# Side-chain swaps in a minibinder against ferrous iron transport protein A

The target is ferrous iron transport protein A from Alphaproteobacteria.

Target sequence: MMNRRHSADKALPLALAGEGEHVRIHGLKGGKGLTRRLMDLGLALGSEVRIIQRRPGGAMIVARGNLRVALGAGMAQKVMVTISPPEKPRDDEMLANGAAA

Starting binder: EEEEEEEEVVVAPEFEAPPEVAREIRRRALALLRRRAPGRLEFEIFPDGPPDRPTVFMEVSGVRSIRAADRFLTALDRFAEELIREAERR

The predicted pose of the binder on its target:
């Protein structure tokens, strides 16, 4: 099965991503220390996260699995992401009944 | 609804501030946590950026809701900006 490549070739600040979008961490405008801390939070380069909430003032809440991370506005400007469309549709479309199995 | 409120919200603010200002911001953040909710704060200053305004990273765990996380970030940003601005006038 061939996955569609991500069509977004350019990164944008996390702060510009919309709620509900899946994004992939592309880069971080920061030093090695900050990068390491984000890796410890599960926000390493290449990780996919979903935008849970954009807050007034620019803070972003993202999810990676069961972890929620609230990033301040400054961090949301420094984290560069690409829009990551969902993988090819599979069983996710069957969640309307909750027990799609 | 399942797992409607995630219990694992980590708040990770970041800012650039002189180290003395950053320590005051940490003190205010700790006071806020004691008043609002139990939580654990980790604090680190990285030598990134201008040498007189290194990057300051905080990590707050133990926050039980997204709304609580947002309230903490909002309060933190407010007093951090005030303290940084005050220091720039000196």

All structures and binding changes here were computed by a model assessing predicted interfaces, and none was measured.

## Round 1: Glu16 to Arg, Glu44 to Asp, Glu59 to Arg

In the starting binder, the initial reference, Glu16 formed a salt bridge with target Lys78. Binder Glu44 and Glu59 paired with target Arg37, and Glu59 also touched target Leu41. The swaps were predicted to impair binding and were dropped. No reliable complex emerged, perhaps because the new arginines faced positive charges.

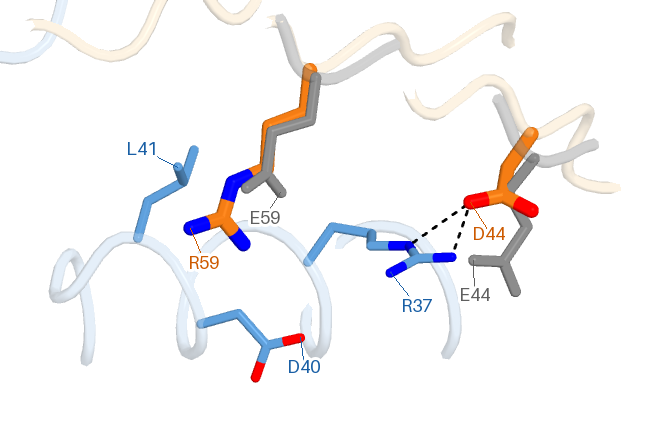
Glu59 to Arg and Glu44 to Asp near target Arg37, Asp40 and Leu41, with old side chains gray, new ones orange and target residues blue. Throughout, dashed lines are the polar contacts of just the one model drawn; only those that persist from model to model count as bonds in the text.

## Round 2: Val10 to Glu, Val11 to Ile, Glu14 to Ile

Val10 touched target Leu41 and made backbone hydrogen bonds with target Arg68 and Ala70. Val11 rested on target Ala70, while Glu14 lay against target Leu34, Met75 and Lys78, pairing with the lysine. This poorer predicted binder was discarded. Its placement was uncertain, but a charge beside the hydrophobic Leu41 could have been costly.

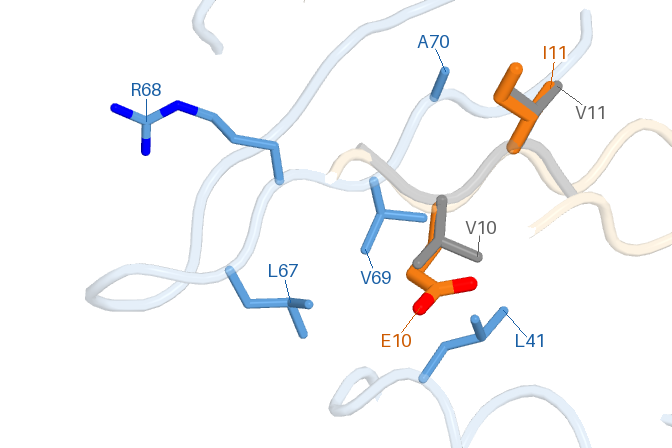
Val10 to Glu and Val11 to Ile near target Leu41, Arg68 and Ala70.

## Round 3: Glu14 to Leu, Glu59 to Phe, Ile66 to Asp

The glutamates paired with target Lys78 and Arg37, respectively, and Ile66 grazed target Ile52, Gln53 and Ile61. Predicted binding was impaired, so the reference stood. The model could not place the variant confidently, possibly because charged partners had become hydrophobic while an acid faced isoleucines.

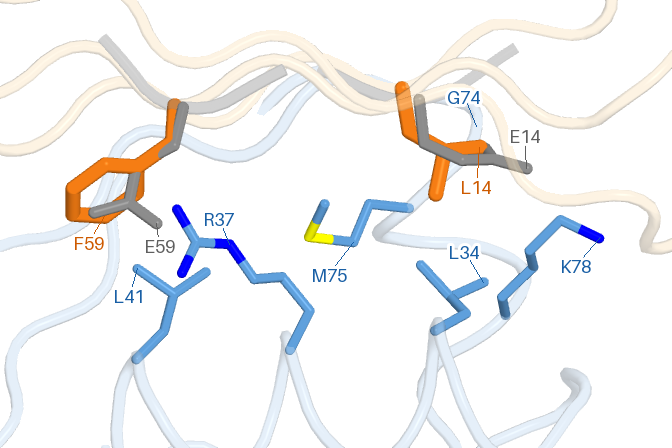
Glu14 to Leu and Glu59 to Phe near target Leu34, Arg37 and Lys78.

## Round 4: Val11 to Thr, Glu14 to Asp, Glu44 to Ser

Val11 contacted target Ala70, while Glu14 and Glu44 bridged to target Lys78 and Arg37. The swaps were predicted to impair binding severely and were rejected. No dependable arrangement was found. Aspartate keeps glutamate's charge with less reach, and serine has neither, so both helix contacts may have suffered.

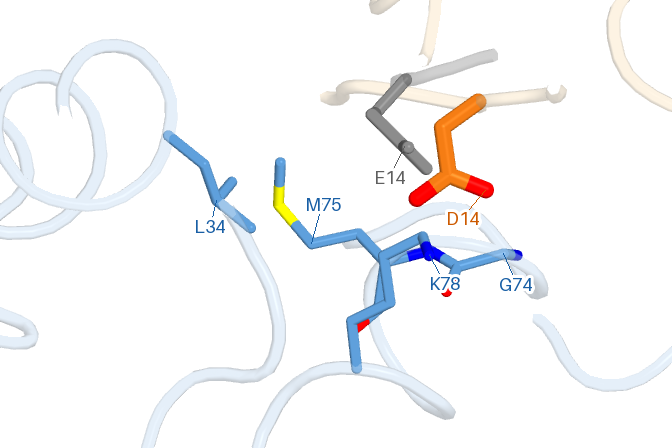
Glu14 to Asp near target Leu34, Met75 and Lys78.

## Round 5: Ala12 to Val, Asp48 to Leu

Ala12 shared a backbone hydrogen bond with target Ala70, and Asp48 bonded to the backbone of target Gly31. The result, a poorer predicted binder, was set aside. Its position was unresolved, but valine might have crowded the paired strands, and leucine's side chain cannot accept hydrogen bonds.

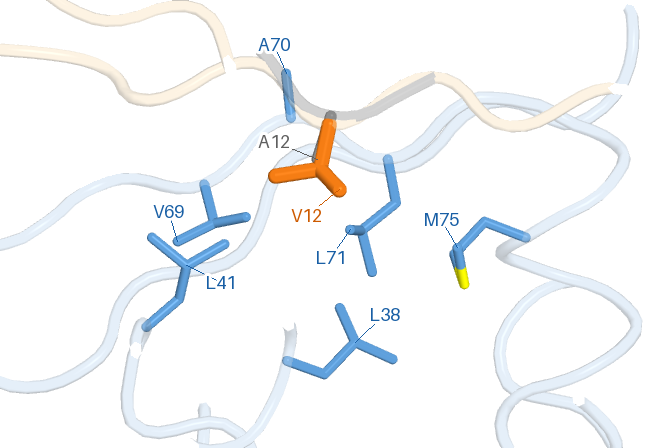
Ala12 to Val near target Leu41, Ala70 and Leu71.

## Round 6: Glu6 to Gln, Glu16 to Asp, Leu73 to His

Glu6 had no consistent target contact, Glu16 paired with target Lys78, and Leu73 brushed target Ala59 and Ala70. Predicted binding was essentially unchanged, and the reference stayed. His73 met target Leu71, Gln6 and Asp16 had no steady partners, and binder Asp70 lost its packing against target Arg55. The salt bridge from position 16 therefore seemed dispensable.

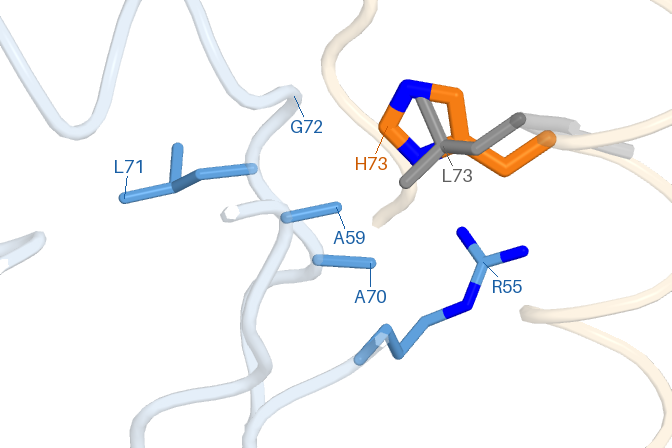
Leu73 to His near target Ala59, Ala70 and Leu71.

## Round 7: Val9 to Ile, Phe57 to Trp

Val9 leaned on target Arg68, and Phe57 covered target Leu34, Arg37 and Met75. The swaps made little difference to predicted binding and were not kept. Both preserved those contacts, with Trp57 also reaching target Leu41. Binder Ala12 gained a backbone bond to target Gly72, but binder Phe46 lost touch with Arg37, so gains and losses may have cancelled.

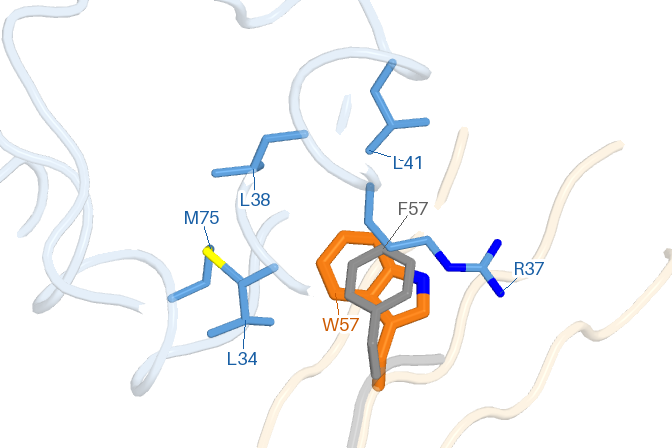
Phe57 to Trp near target Leu34, Arg37, Leu41 and Met75.

## Round 8: Val11 to Trp, Glu14 to Asn, Glu59 to Gln

Val11 sat against target Ala70, and the glutamates paired with target Lys78 and Arg37. A much poorer predicted binder resulted and was abandoned. It had no trustworthy binding geometry. Amides cannot form salt bridges, although the bulky tryptophan could equally have been responsible.

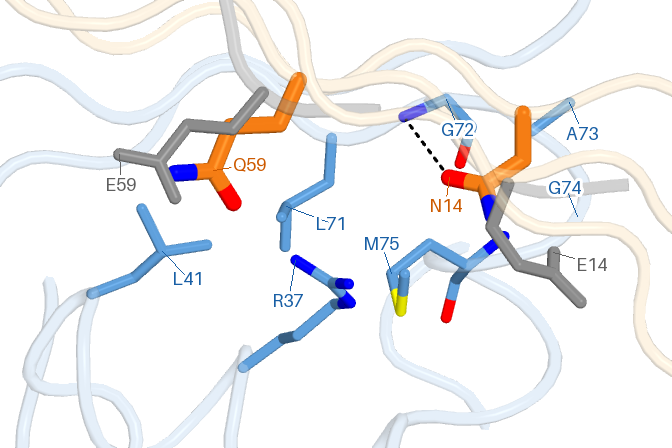
Glu14 to Asn and Glu59 to Gln near target Arg37, Leu41 and Met75.

## Round 9: Glu8 to Pro, Arg67 to Thr, Leu73 to Glu

Glu8 made a backbone hydrogen bond with target Arg68, Arg67 had no regular partner, and Leu73 skimmed target Ala59 and Ala70. Predicted binding was sharply impaired, and the reference remained. The complex was poorly defined. Proline may have distorted the approach to the binder's first strand, or Glu73 may have put a charge against nonpolar surface.

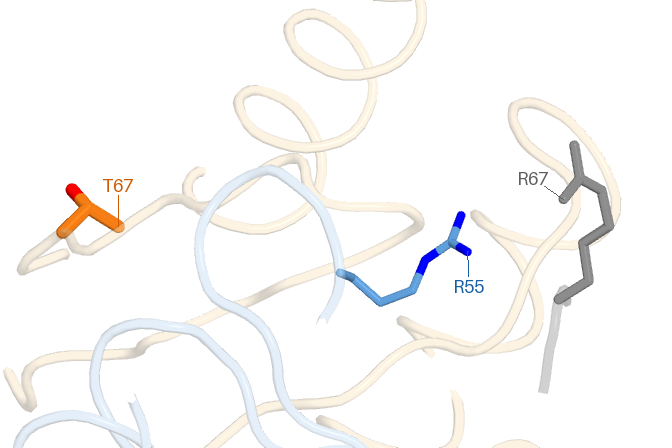
Arg67 to Thr near target Arg55, with the variant laid onto the earlier design's pose.

## Round 10: Val10 to Thr, Asp48 to Glu

Val10 touched target Leu41 and bonded through its backbone to target Arg68 and Ala70, while Asp48 bonded to target Gly31. The pair was predicted to improve binding and became the reference. Thr10 kept the backbone bonds without the Leu41 contact. Glu48 bonded to the backbone of target Gly31, Lys32 and Gly33. Its extra length plausibly let it cap the start of that helix, where free amide groups welcome an acid, though neither swap was tested alone.

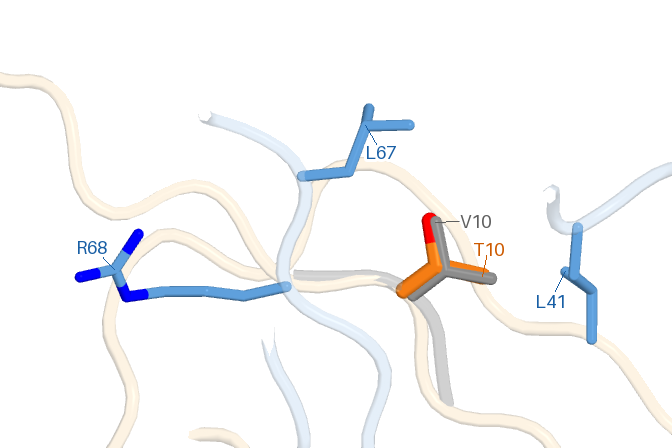
Val10 to Thr near target Leu41, Leu67 and Arg68.

## Round 11: Ala12 to Glu, Glu42 to Leu

Ala12 now made backbone bonds with target Ala70 and Gly72, and Glu42 paired with target Arg37. The variant was a far poorer predicted binder and went no further. No convincing complex formed. Like valine earlier, glutamate may have been too large for position 12, while Leu42 removed a complementary charge.

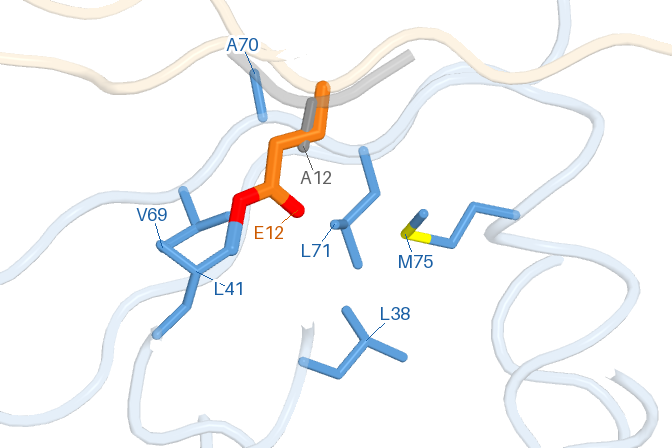
Ala12 to Glu near target Leu41, Ala70 and Leu71.

## Round 12: Glu8 to Trp, Phe57 to Met, Leu73 to Ala

Glu8 lightly touched target Arg68, Phe57 covered target Leu34, Arg37, Leu41 and Met75, and Leu73 grazed the surface around target Ala70. These swaps were predicted to impair binding and were dropped. Trp8 made a backbone bond with Arg68, but Met57 retained only Arg37, and Ala73 merely brushed target Arg55. Binder Glu14 also stopped packing against target Leu34 and Lys78. Reduced hydrophobic coverage was a likely cause.

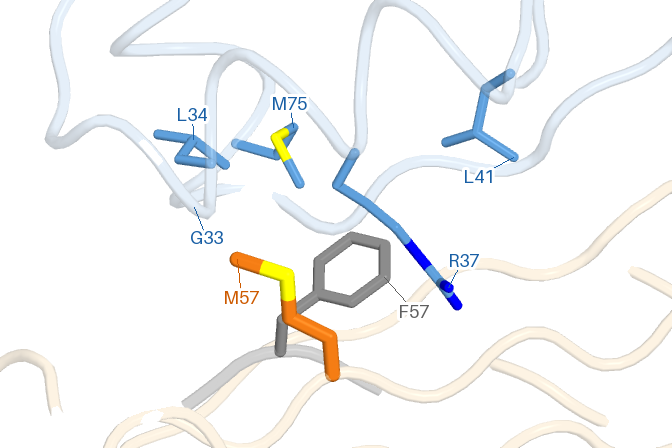
Phe57 to Met near target Leu34, Arg37, Leu41 and Met75.

## Round 13: Pro13 to Phe, Asp77 to Glu

Pro13 and Asp77 had only glancing contacts, with target Gly72 and Arg55 respectively. This better predicted binder became the reference. Phe13 brushed target Gly72 and Met75, and Glu77 hydrogen-bonded to the backbone of target Ala73. Binder Ala12 and Leu73 settled against Met75 and Gly72, respectively. The longer acid may have capped another helix, and replacing proline may have regularized the binder's strand.

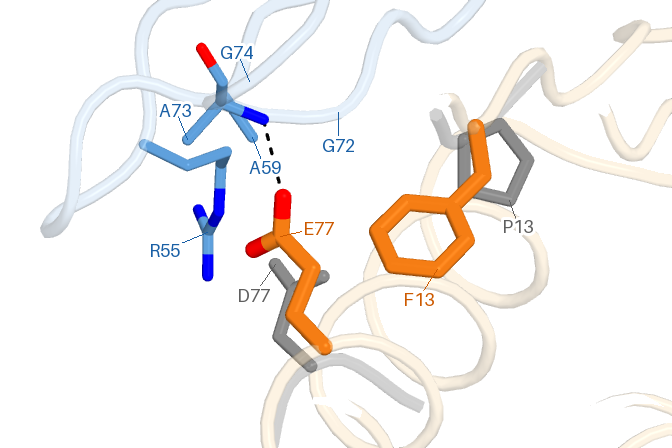
Asp77 to Glu and Pro13 to Phe near target Arg55, Gly72 and Ala73.

## Round 14: Glu48 to Pro, Leu73 to Phe, Glu77 to Lys

Glu48 bonded to the backbone of target Lys32 and Gly33, and Glu77 to that of target Ala73. Leu73 rested on target Ala70 and Gly72. The swaps were predicted to impair binding greatly and were rejected. The placement was unreliable, plausibly because neither proline nor lysine could replace the acids as helix caps.

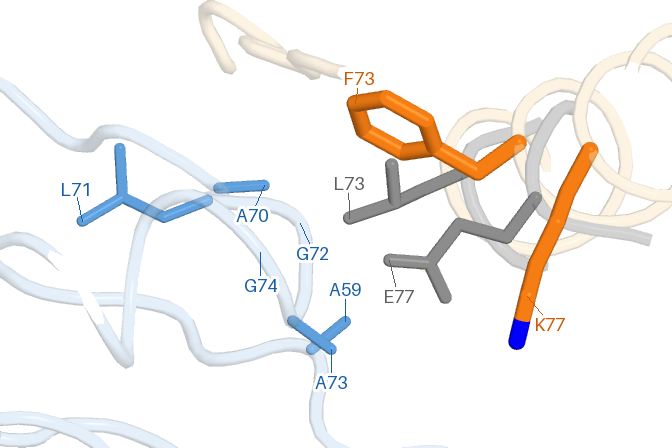
Leu73 to Phe and Glu77 to Lys near target Ala70, Gly72 and Ala73.

## Round 15: Glu4 to Asn, Glu7 to Ala, Val11 to Ile

Glu4 had no persistent contact, Glu7 formed a salt bridge with target Arg68, and Val11 grazed target Ala70. Predicted binding improved, and all three were carried forward. Asn4 remained free, Ala7 touched Arg68 without the salt bridge, and Ile11 still grazed Ala70. Binder Glu44 gained a salt bridge with target Arg36, while binder Ala12 left target Met75. These mixed changes did not clearly explain the gain.

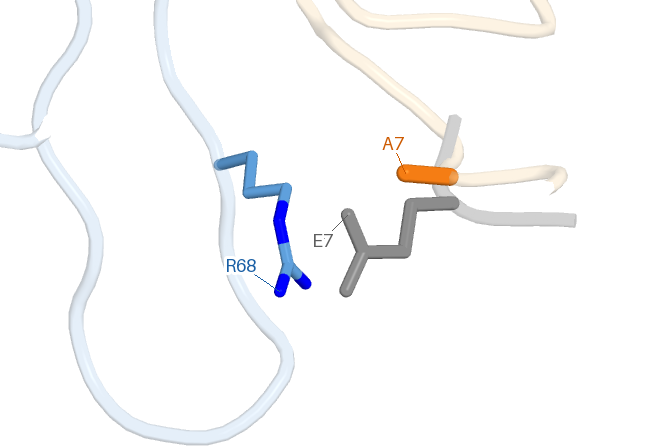
Glu7 to Ala beside target Arg68.

## Round 16: Glu1 to Ser, Glu42 to Asp, Phe43 to Ser

Of these residues, only Glu42 consistently met the target, pairing with its Arg37. The swaps gave a better predicted binder, which became the reference. Asp42 kept the salt bridge and neither serine found a partner, so the contacts offered no explanation.

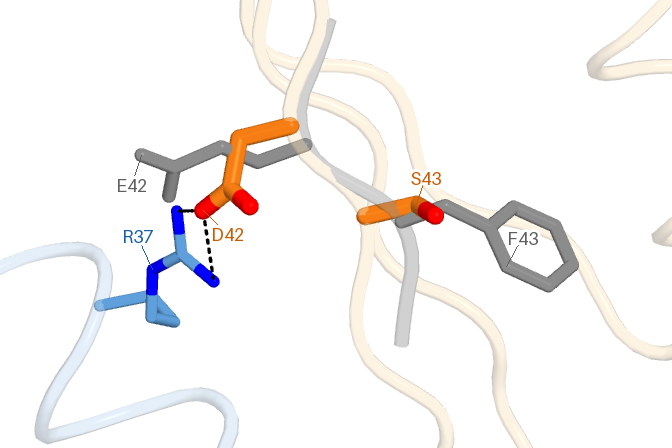
Glu42 to Asp and Phe43 to Ser, with target Arg37.

## Round 17: Glu8 to Asp, Glu44 to Asp, Leu73 to Met

Glu8 brushed target Arg68, Glu44 bridged target Arg36 and Arg37, and Leu73 lay on target Ala70 and Gly72. The combination was predicted to impair binding and was discarded. Asp8 additionally grazed target Asn66, Met73 added target Leu71, and binder Ile11 pressed closer to Ala70. Asp44, however, reached only Arg37, suggesting that its shorter side chain outweighed those gains.

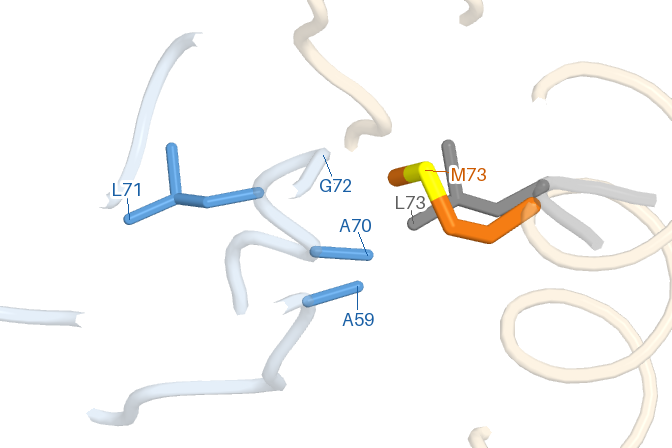
Leu73 to Met near target Ala70, Leu71 and Gly72.

## Round 18: Glu14 to Arg, Phe57 to Tyr

Glu14 touched target Leu34 and paired with target Lys78, while Phe57 covered target Leu34, Arg37 and Met75. Predicted binding held about level, and the reference was retained. Tyr57 matched phenylalanine's contacts. Arg14 put a like charge near Lys78 but lay along target Leu34, Gly74, Met75 and Lys78. That packing may have compensated, suggesting that negative charge was not essential here.

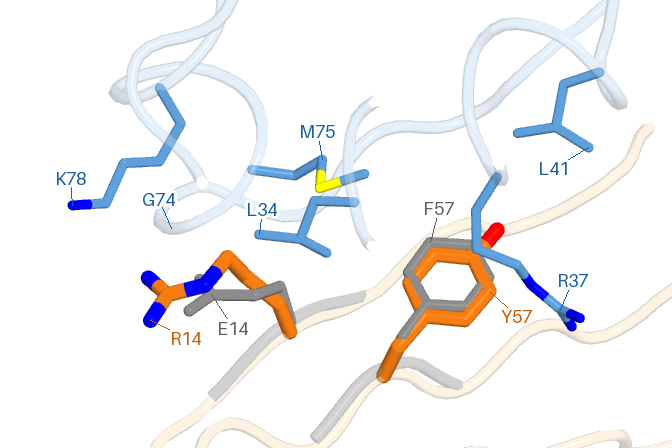
Glu14 to Arg and Phe57 to Tyr near target Leu34, Arg37, Met75 and Lys78.

## The final design

The best design came from round 16 and included the swaps of rounds 10, 13 and 15. It was a far better predicted binder than the start, with a confidently modelled interface.

Final binder: SEENEEAEVTIAFEFEAPPEVAREIRRRALALLRRRAPGRLDSEIFPEGPPDRPTVFMEVSGVRSIRAADRFLTALERFAEELIREAERR

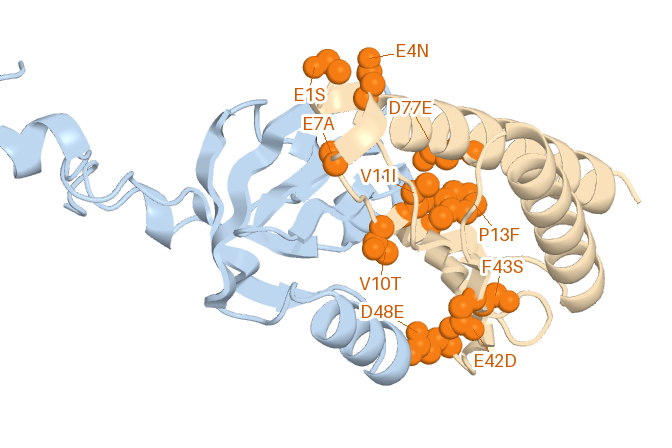
The final complex, with the target pale blue, the binder pale orange and side chains that differ from the start as orange spheres.

## What this target wants from a binder

The predictions favor a binder strand paired with the target's backbone at Arg68, Ala70 and Gly72, using threonine or valine at binder position 10 and a small alanine at 12. They favor an aromatic ring at binder position 57, over target Leu34, Arg37 and Met75, with binder Phe46 nearby.

Acids at binder positions 42, 44 and 59 complement target Arg37, with glutamate at 44 also reaching target Arg36. Glutamates at binder positions 48 and 77 suit the exposed backbone at target Gly31 to Gly33 and at Ala73. Binder position 14 appears to need a long side chain with a charged tip, either glutamate or arginine. On the binder's helix, Ile66 and Leu73 supply packing, while Asp70 pairs with target Arg55.

The predictions argue against enlarging binder position 12, shortening 44, losing the ring at 57, or removing the acids that face Arg37 and the helix ends. Because swaps always came in groups, each preference remains an inference.